Client: The target is a prohead protease from unclassified Eubacteriales: MNIKQIVNDTLSNDEQLTNLIGQNKIWFIKAPATENPFITFFIYDEYGKLYTDDIEEKTEYKVQVDIWSETDYTEIEERVVEVMENNNFTRASAQDFYEDDSNIYHKVLRYNYIKERGR

The starting nanobody, numbered sequentially along its chain: QVQLQQSGGGLVQAGGSLRLSCAASGRTDGVYTMGWFRQAPGKEREFVGGIISGVNITTYADSVRGRFTISRDDAKATVYLQMNSLKPEDTAVYYCATLFMPLLPKRAEDYDIWGQGTQVTVSS

This is the structural model for those sequences.
Amino acid sequence: MNIKQIVNDTLSNDEQLTNLIGQNKIWFIKAPATENPFITFFIYDEYGKLYTDDIEEKTEYKVQVDIWSETDYTEIEERVVEVMENNNFTRASAQDFYEDDSNIYHKVLRYNYIKERGR
Amino acid sequence: QVQLQQSGGGLVQAGGSLRLSCAASGRTDGVYTMGWFRQAPGKEREFVGGIISGVNITTYADSVRGRFTISRDDAKATVYLQMNSLKPEDTAVYYCATLFMPLLPKRAEDYDIWGQGTQVTVSS
Repeated sequence: MNIKQIVNDTLSNDEQLTNLIGQNKIWFIKAPATENPFITFFIYDEYGKLYTDDIEEKTEYKVQVDIWSETDYTEIEERVVEVMENNNFTRASAQDFYEDDSNIYHKVLRYNYIKERGR
Repeated sequence: QVQLQQSGGGLVQAGGSLRLSCAASGRTDGVYTMGWFRQAPGKEREFVGGIISGVNITTYADSVRGRFTISRDDAKATVYLQMNSLKPEDTAVYYCATLFMPLLPKRAEDYDIWGQGTQVTVSS
């Protein structure tokens, strides 16, 4: 299973999260025309983490999860954090932005994920 | 590698309109944000506006809000800056720039790749 599918499944399979934001609200990079709140994600870096022998290696992925909402996103954020941490994502940073002309909050959550080869 | 090719610009009378284009080429599947900046003679580059690709979220500097509009044509990998009600103080070299993050920073140093620049001159 590739990292895109792992992130998508981690977020989309959580019933509490999908109850908060609705169905079909989690998108890789590009969201179609959809009502907020919604979530996008992307992988902004990947590199070899560990080489043992010349056969097995681990890859580290850097993942960004974006929450887009015109209103208070506190519950959504808290649930995303819990879901990601419970599925072996390690938090790297978090930042808040507000886009004045679109009247939308943008929460940026960044995670590290180590994937073993062939998994 | 991504390259940005700008077009449009020129001389226009105050009150007029121009449309600038910024076309991305190369490996564009990681282009997340396109920003527009301008630089008047003797001044630093200033943020004009930008768009976060994929979510179609825009923002504008106060000095151009309501007069300039940013749009995107995904099929052409091109972002446009429609400039209406132009004033002599809009005279500058206009630059597009991209950032491979879905963020809209207003500082020029936060952008990775830049277009070549396009002169816009607004006469009174």

Consultant: All structures and binding effects here are model predictions, not experimental findings.

Client: Do the nanobody swaps G30D, I57L and R107S leave binding unchanged?

Consultant: No, predicted binding goes down. I57, in CDR2, rests against target W68, E99 and I104, whereas G30 and R107 have no lasting contacts. That makes I57L the suspect, but the swaps come together and the variant cannot be placed reliably.

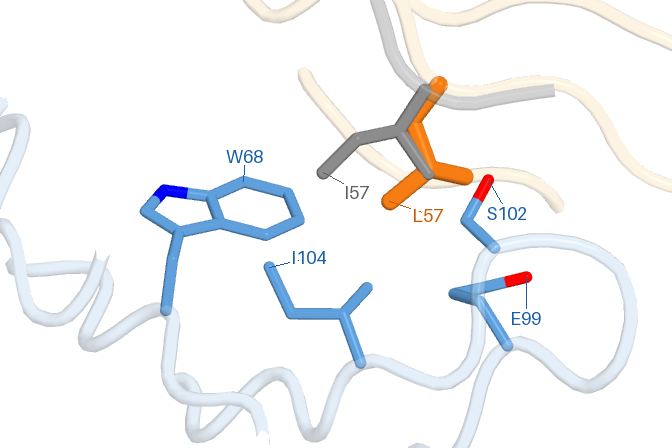
I57L near target W68, E99, S102 and I104, with the old side chain gray, the new one orange and target residues blue. Here and below, any dashes link polar atoms that lie close in one sampled model; the discussion ignores those that don't recur across predictions.

Client: Choose one label for I57T alone: beneficial, detrimental or neutral.

Consultant: Detrimental, and severely so in the prediction, with no dependable binding pose. Threonine keeps isoleucine's branching but is smaller and polar, so it probably covers target W68 and I104 poorly.

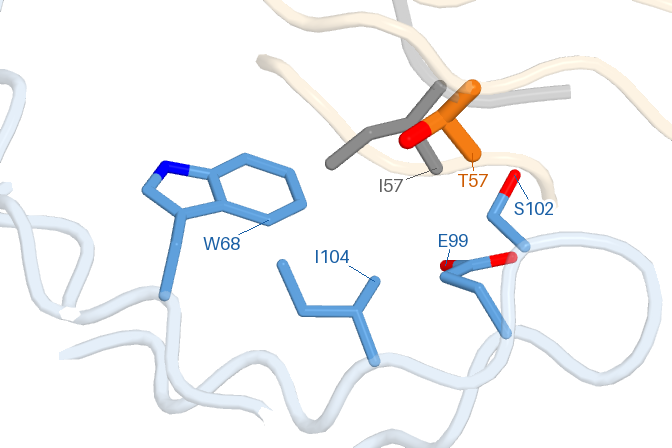
I57T beside target W68, E99, S102 and I104.

Client: Briefly: D29M and binding?

Consultant: No appreciable predicted effect. In CDR1, D29 only grazes target I29, and methionine finds no stable partner, suggesting a peripheral position. The starting design remains the incumbent, our best so far.

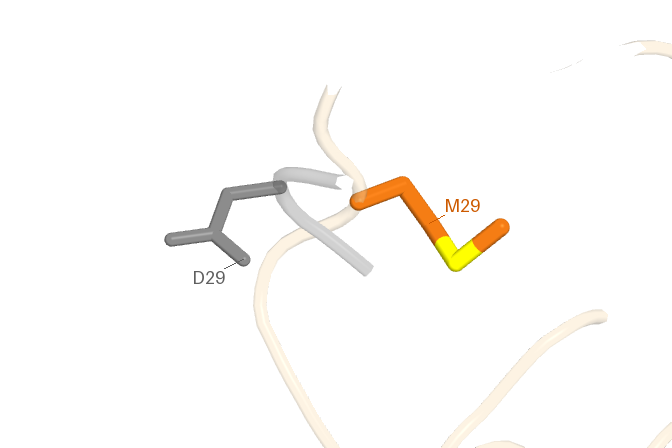
D29M, with no target residue close enough to show.

Client: Does G54S cost us anything in binding?

Consultant: No, it gains predicted binding and becomes the incumbent. Serine keeps this CDR2 position's backbone hydrogen bond to target A31 and adds contact with target K30, plausibly filling space glycine leaves empty. Binder P102 also reaches target W68, though that happens with D29M too, without benefit.

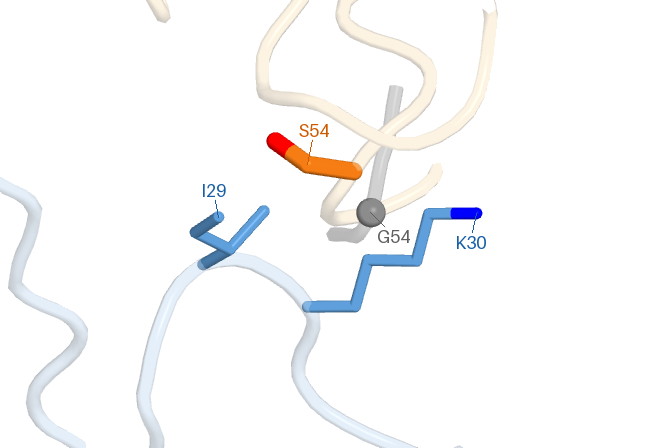
G54S beside target I29 and K30.

Client: Does the I57K, F100L variant retain less affinity than the incumbent?

Consultant: Yes, far less is predicted, and its placement is uncertain. F100, in CDR3, merely brushes target F42. Lysine at 57 would bring charge against target W68 and I104, a likely problem despite target E99 nearby, though neither swap is isolated.

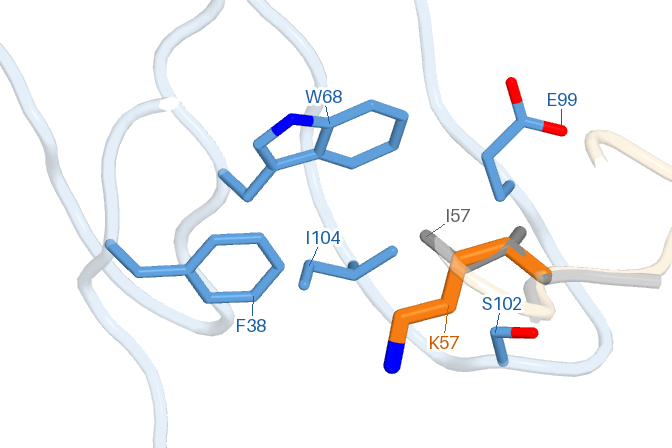
I57K among target F38, W68, E99, S102 and I104.

Client: Does L99P leave binding unchanged?

Consultant: No, predicted binding drops sharply. Neither residue at this CDR3 position holds onto the target, so the effect looks indirect. Binder Y32 replaces V31 against target I29 and F42, binder P102 gains a backbone hydrogen bond to target Q64, and binder T59 loses its bond to target D101. That lost bond may matter here.

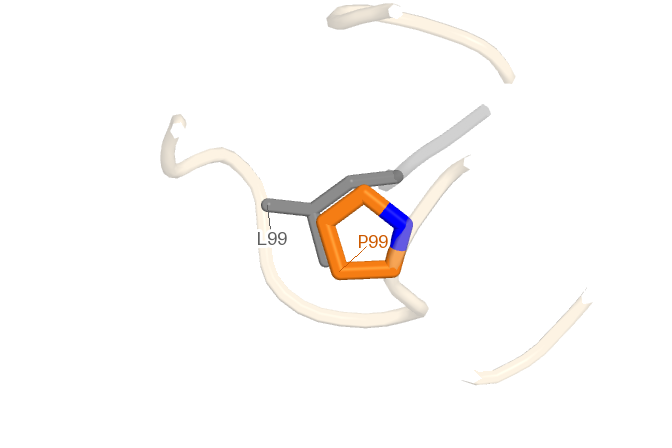
L99P, with no target residue within drawing range.

Client: One label for I57F with F100R?

Consultant: Detrimental, by prediction. F57 keeps target W68 and I104 and adds F38 and S102, but leaves E99, as does binder L104. R100, like the phenylalanine before it, skims target F42. The ring may fit less well than isoleucine, but the arginine could also be responsible.

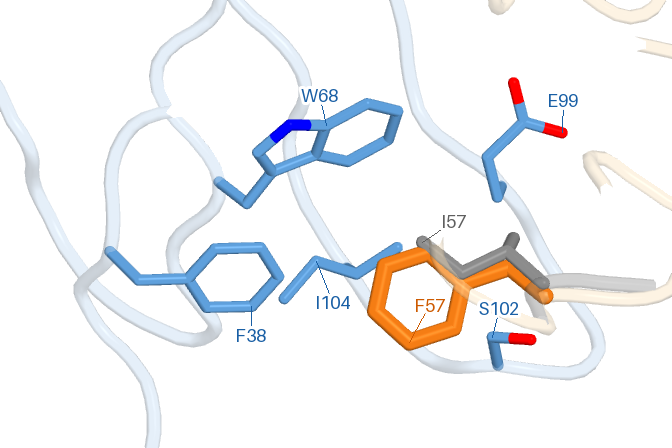
I57F among target F38, W68, E99, S102 and I104.

Client: Briefly: S54T, P102L and L104V, and binding?

Consultant: They greatly impair predicted binding. T54 keeps serine's contacts and adds target I29. In CDR3, L102 stays on target F42 but gives up proline's contact with W68 and backbone hydrogen bond to H106, while the shorter V104 no longer reaches target E99. Those CDR3 losses seem the likelier cause.

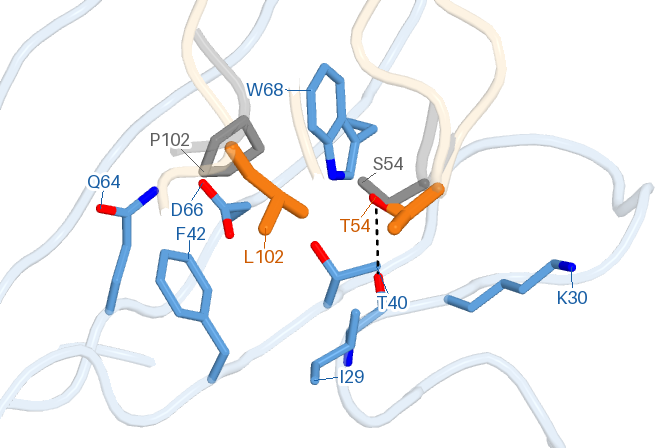
P102L and S54T with target I29, K30, F42, Q64 and W68.

Client: Do T58W, L103Y and R107S cost us anything?

Consultant: No, they gain predicted binding, and all three enter the incumbent. In CDR2, W58 keeps threonine's backbone hydrogen bond to target S102, adds another between the two backbones, and lies against target D101. Y103, in CDR3, stays on target F97, where aromatic rings may pair well. Position 107 remains uninvolved. This design alone cannot divide the credit.

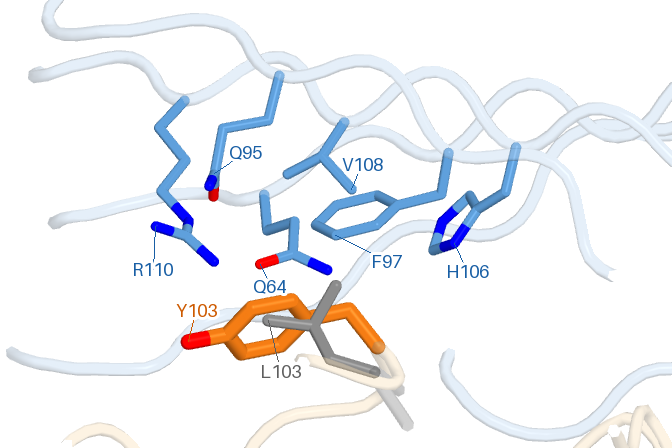
L103Y near target Q95, F97, H106 and V108.

Client: Does the I57G, P102L variant retain less affinity?

Consultant: Yes, much less is expected, with no trustworthy pose. Glycine removes the side chain lying against target W68, E99, S102 and I104. Leucine replaces a rigid proline that touches target F42 and bonds through its backbone to Q64. Either could hurt.

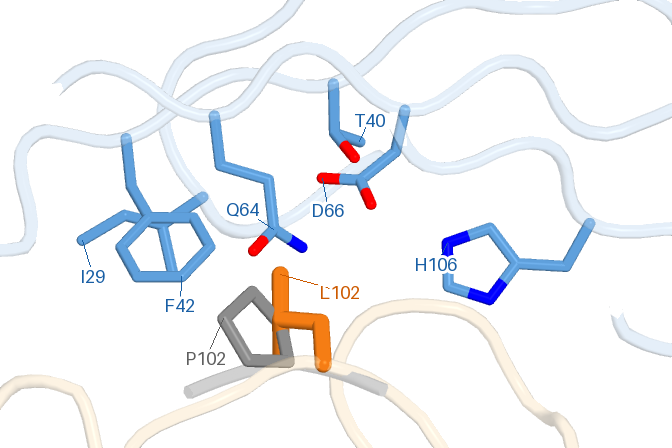
P102L near target T40, F42, Q64 and H106.

Client: Do V55F, W58K and K106Y leave binding unchanged?

Consultant: No, modelled binding falls steeply and no convincing arrangement emerges. Phenylalanine may crowd target W68, where V55 of CDR2 sits. Lysine removes the ring beside target D101, and tyrosine cannot form the salt bridge from K106, in CDR3, to target E99. Their shares cannot be separated.

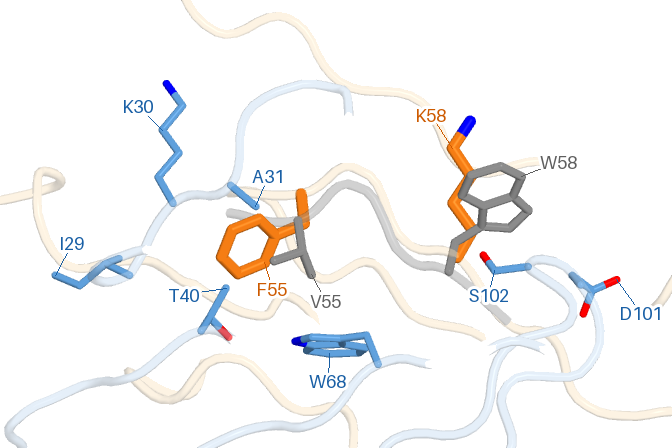
V55F and W58K laid onto the earlier design's pose, near target K30, W68, D101 and S102.

Client: Which label fits S53L with L99P?

Consultant: Beneficial, in the prediction, so both join the incumbent. Neither position contacts the target steadily, before or after. Binder M101 regains target F42, and binder D62 is no longer close to the like-charged target D100, although binder S54 loses its bond to target A31. L99P alone was very harmful earlier, so its effect may depend on S53L or the intervening swaps; the contacts do not settle this.

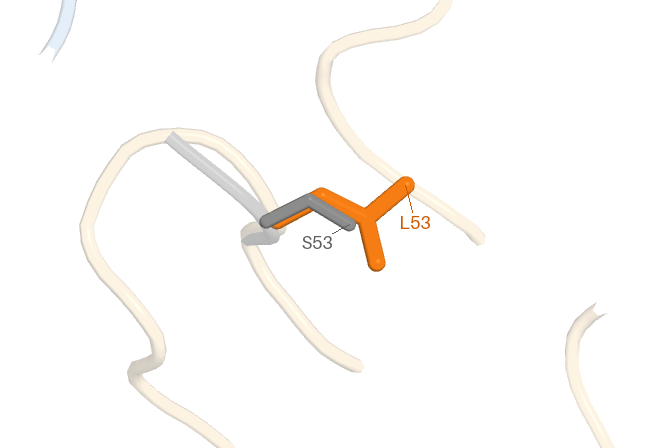
S53L, with no target residue near enough to draw.

Client: Briefly: reverting with W58T, and binding?

Consultant: It impairs predicted binding badly. Threonine keeps one hydrogen bond to target S102 but loses the backbone-to-backbone one and the contact with target D101. Neighboring binder T59 also loses its bond to D101, and restoring binder S54's bond to target A31 does not compensate. This isolates tryptophan's value, probably in bracing CDR2 against the target.

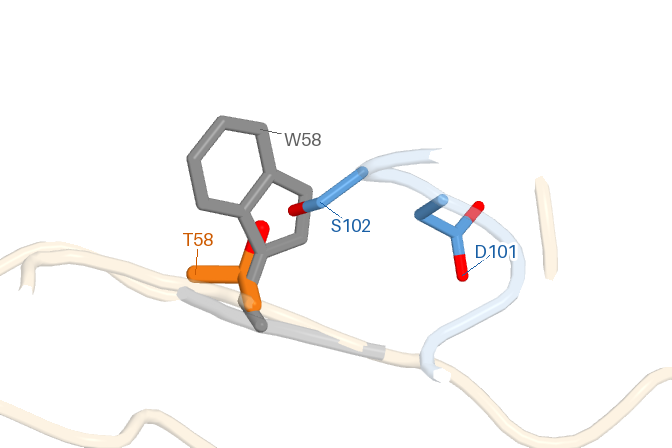
W58T beside target D101 and S102.

Client: Do N56S and F100Y cost us anything?

Consultant: No real cost; predicted binding holds, and the incumbent stays. Position 56, in CDR2, has no regular partner either way, and Y100 gives up only a faint touch on target F42. Both seem tolerant of these conservative swaps.

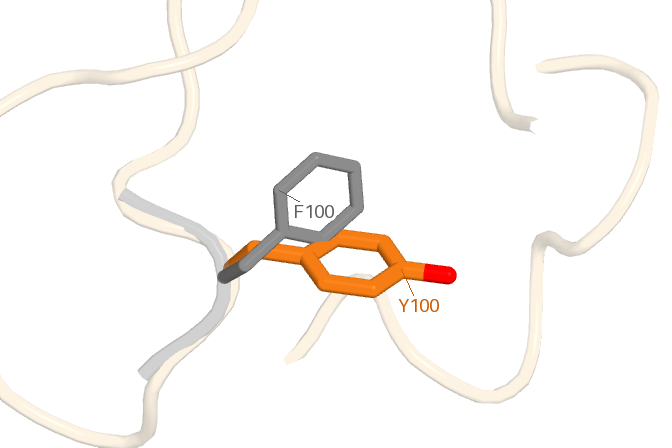
F100Y, with no target residue close enough to appear.

Client: Does the P102V, Y103A variant retain less affinity?

Consultant: Yes, far less by prediction. V102 keeps proline's contacts with target F42 and Q64 and adds W68. A103 still meets target F97 but loses V108, and binder M101 leaves target F42 and Y44. Losing tyrosine's bulk, proline's rigidity or both probably loosens CDR3.

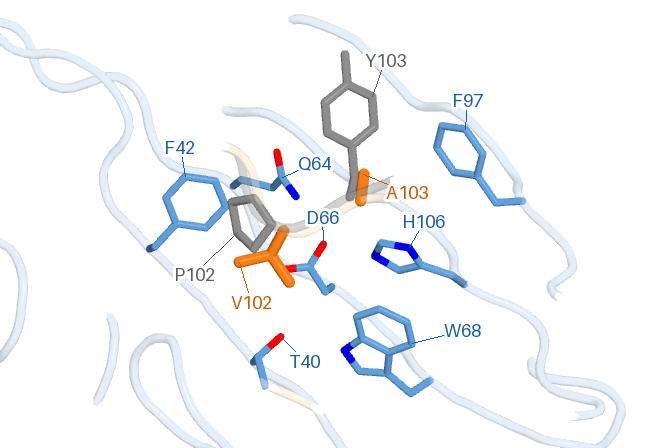
P102V and Y103A with target F42, Q64, W68 and F97.

Client: Do W58K, T59K and F100L leave binding unchanged?

Consultant: No, predicted binding falls a long way. K58 keeps just one bond to target S102 and leaves D101. K59 gains a salt bridge to target D100 and a bond to Y98's backbone, but sacrifices threonine's contact with E99 and bonds to D101 and D100's backbone. L100 still only brushes target F42. Binder K106 loses its bridge to target E99, and binder D62 nears target D100 again. Added positive charge apparently cannot replace the specific fit here.

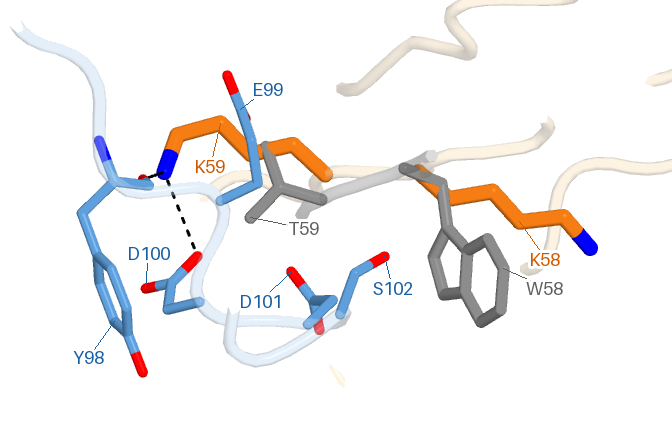
T59K and W58K beside target Y98, E99, D100, D101 and S102.

Client: Which design is best overall?

Consultant: The one carrying S53L, G54S, T58W, L99P, L103Y and R107S. Its modelled interface is confident, and it is predicted to bind far better than the start.

Its sequence: QVQLQQSGGGLVQAGGSLRLSCAASGRTDGVYTMGWFRQAPGKEREFVGGIILSVNIWTYADSVRGRFTISRDDAKATVYLQMNSLKPEDTAVYYCATPFMPYLPKSAEDYDIWGQGTQVTVSS

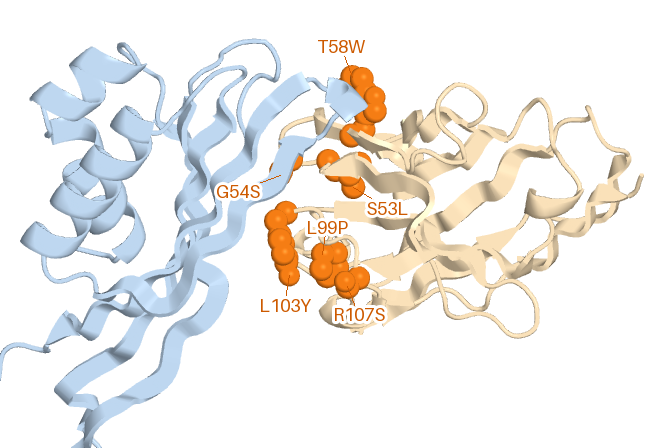
The whole final complex, target pale blue and binder pale orange, with side chains that differ from the start as orange spheres.

Client: What does this target want from a binder?

Consultant: The predictions favor hydrophobic cover for target W68 from binder I52, V55 and especially I57; every design replacing I57 fares worse. They favor serine over glycine at binder 54, beside target K30.

Along target E99 to S102, they favor tryptophan at binder 58, hydrogen bonds from T59 and Y60, and salt bridges from R65 and K106. In CDR3, they favor hydrophobic M101 and rigid P102 against target F42, with bulky Y103 on target F97 and V108, though that evidence comes from combined swaps.

They argue against a small or polar residue at binder 57, lysines replacing W58 and T59, and trimming CDR3's contact residues. Even positions away from the target, such as binder 99, need judging in the context of the whole design.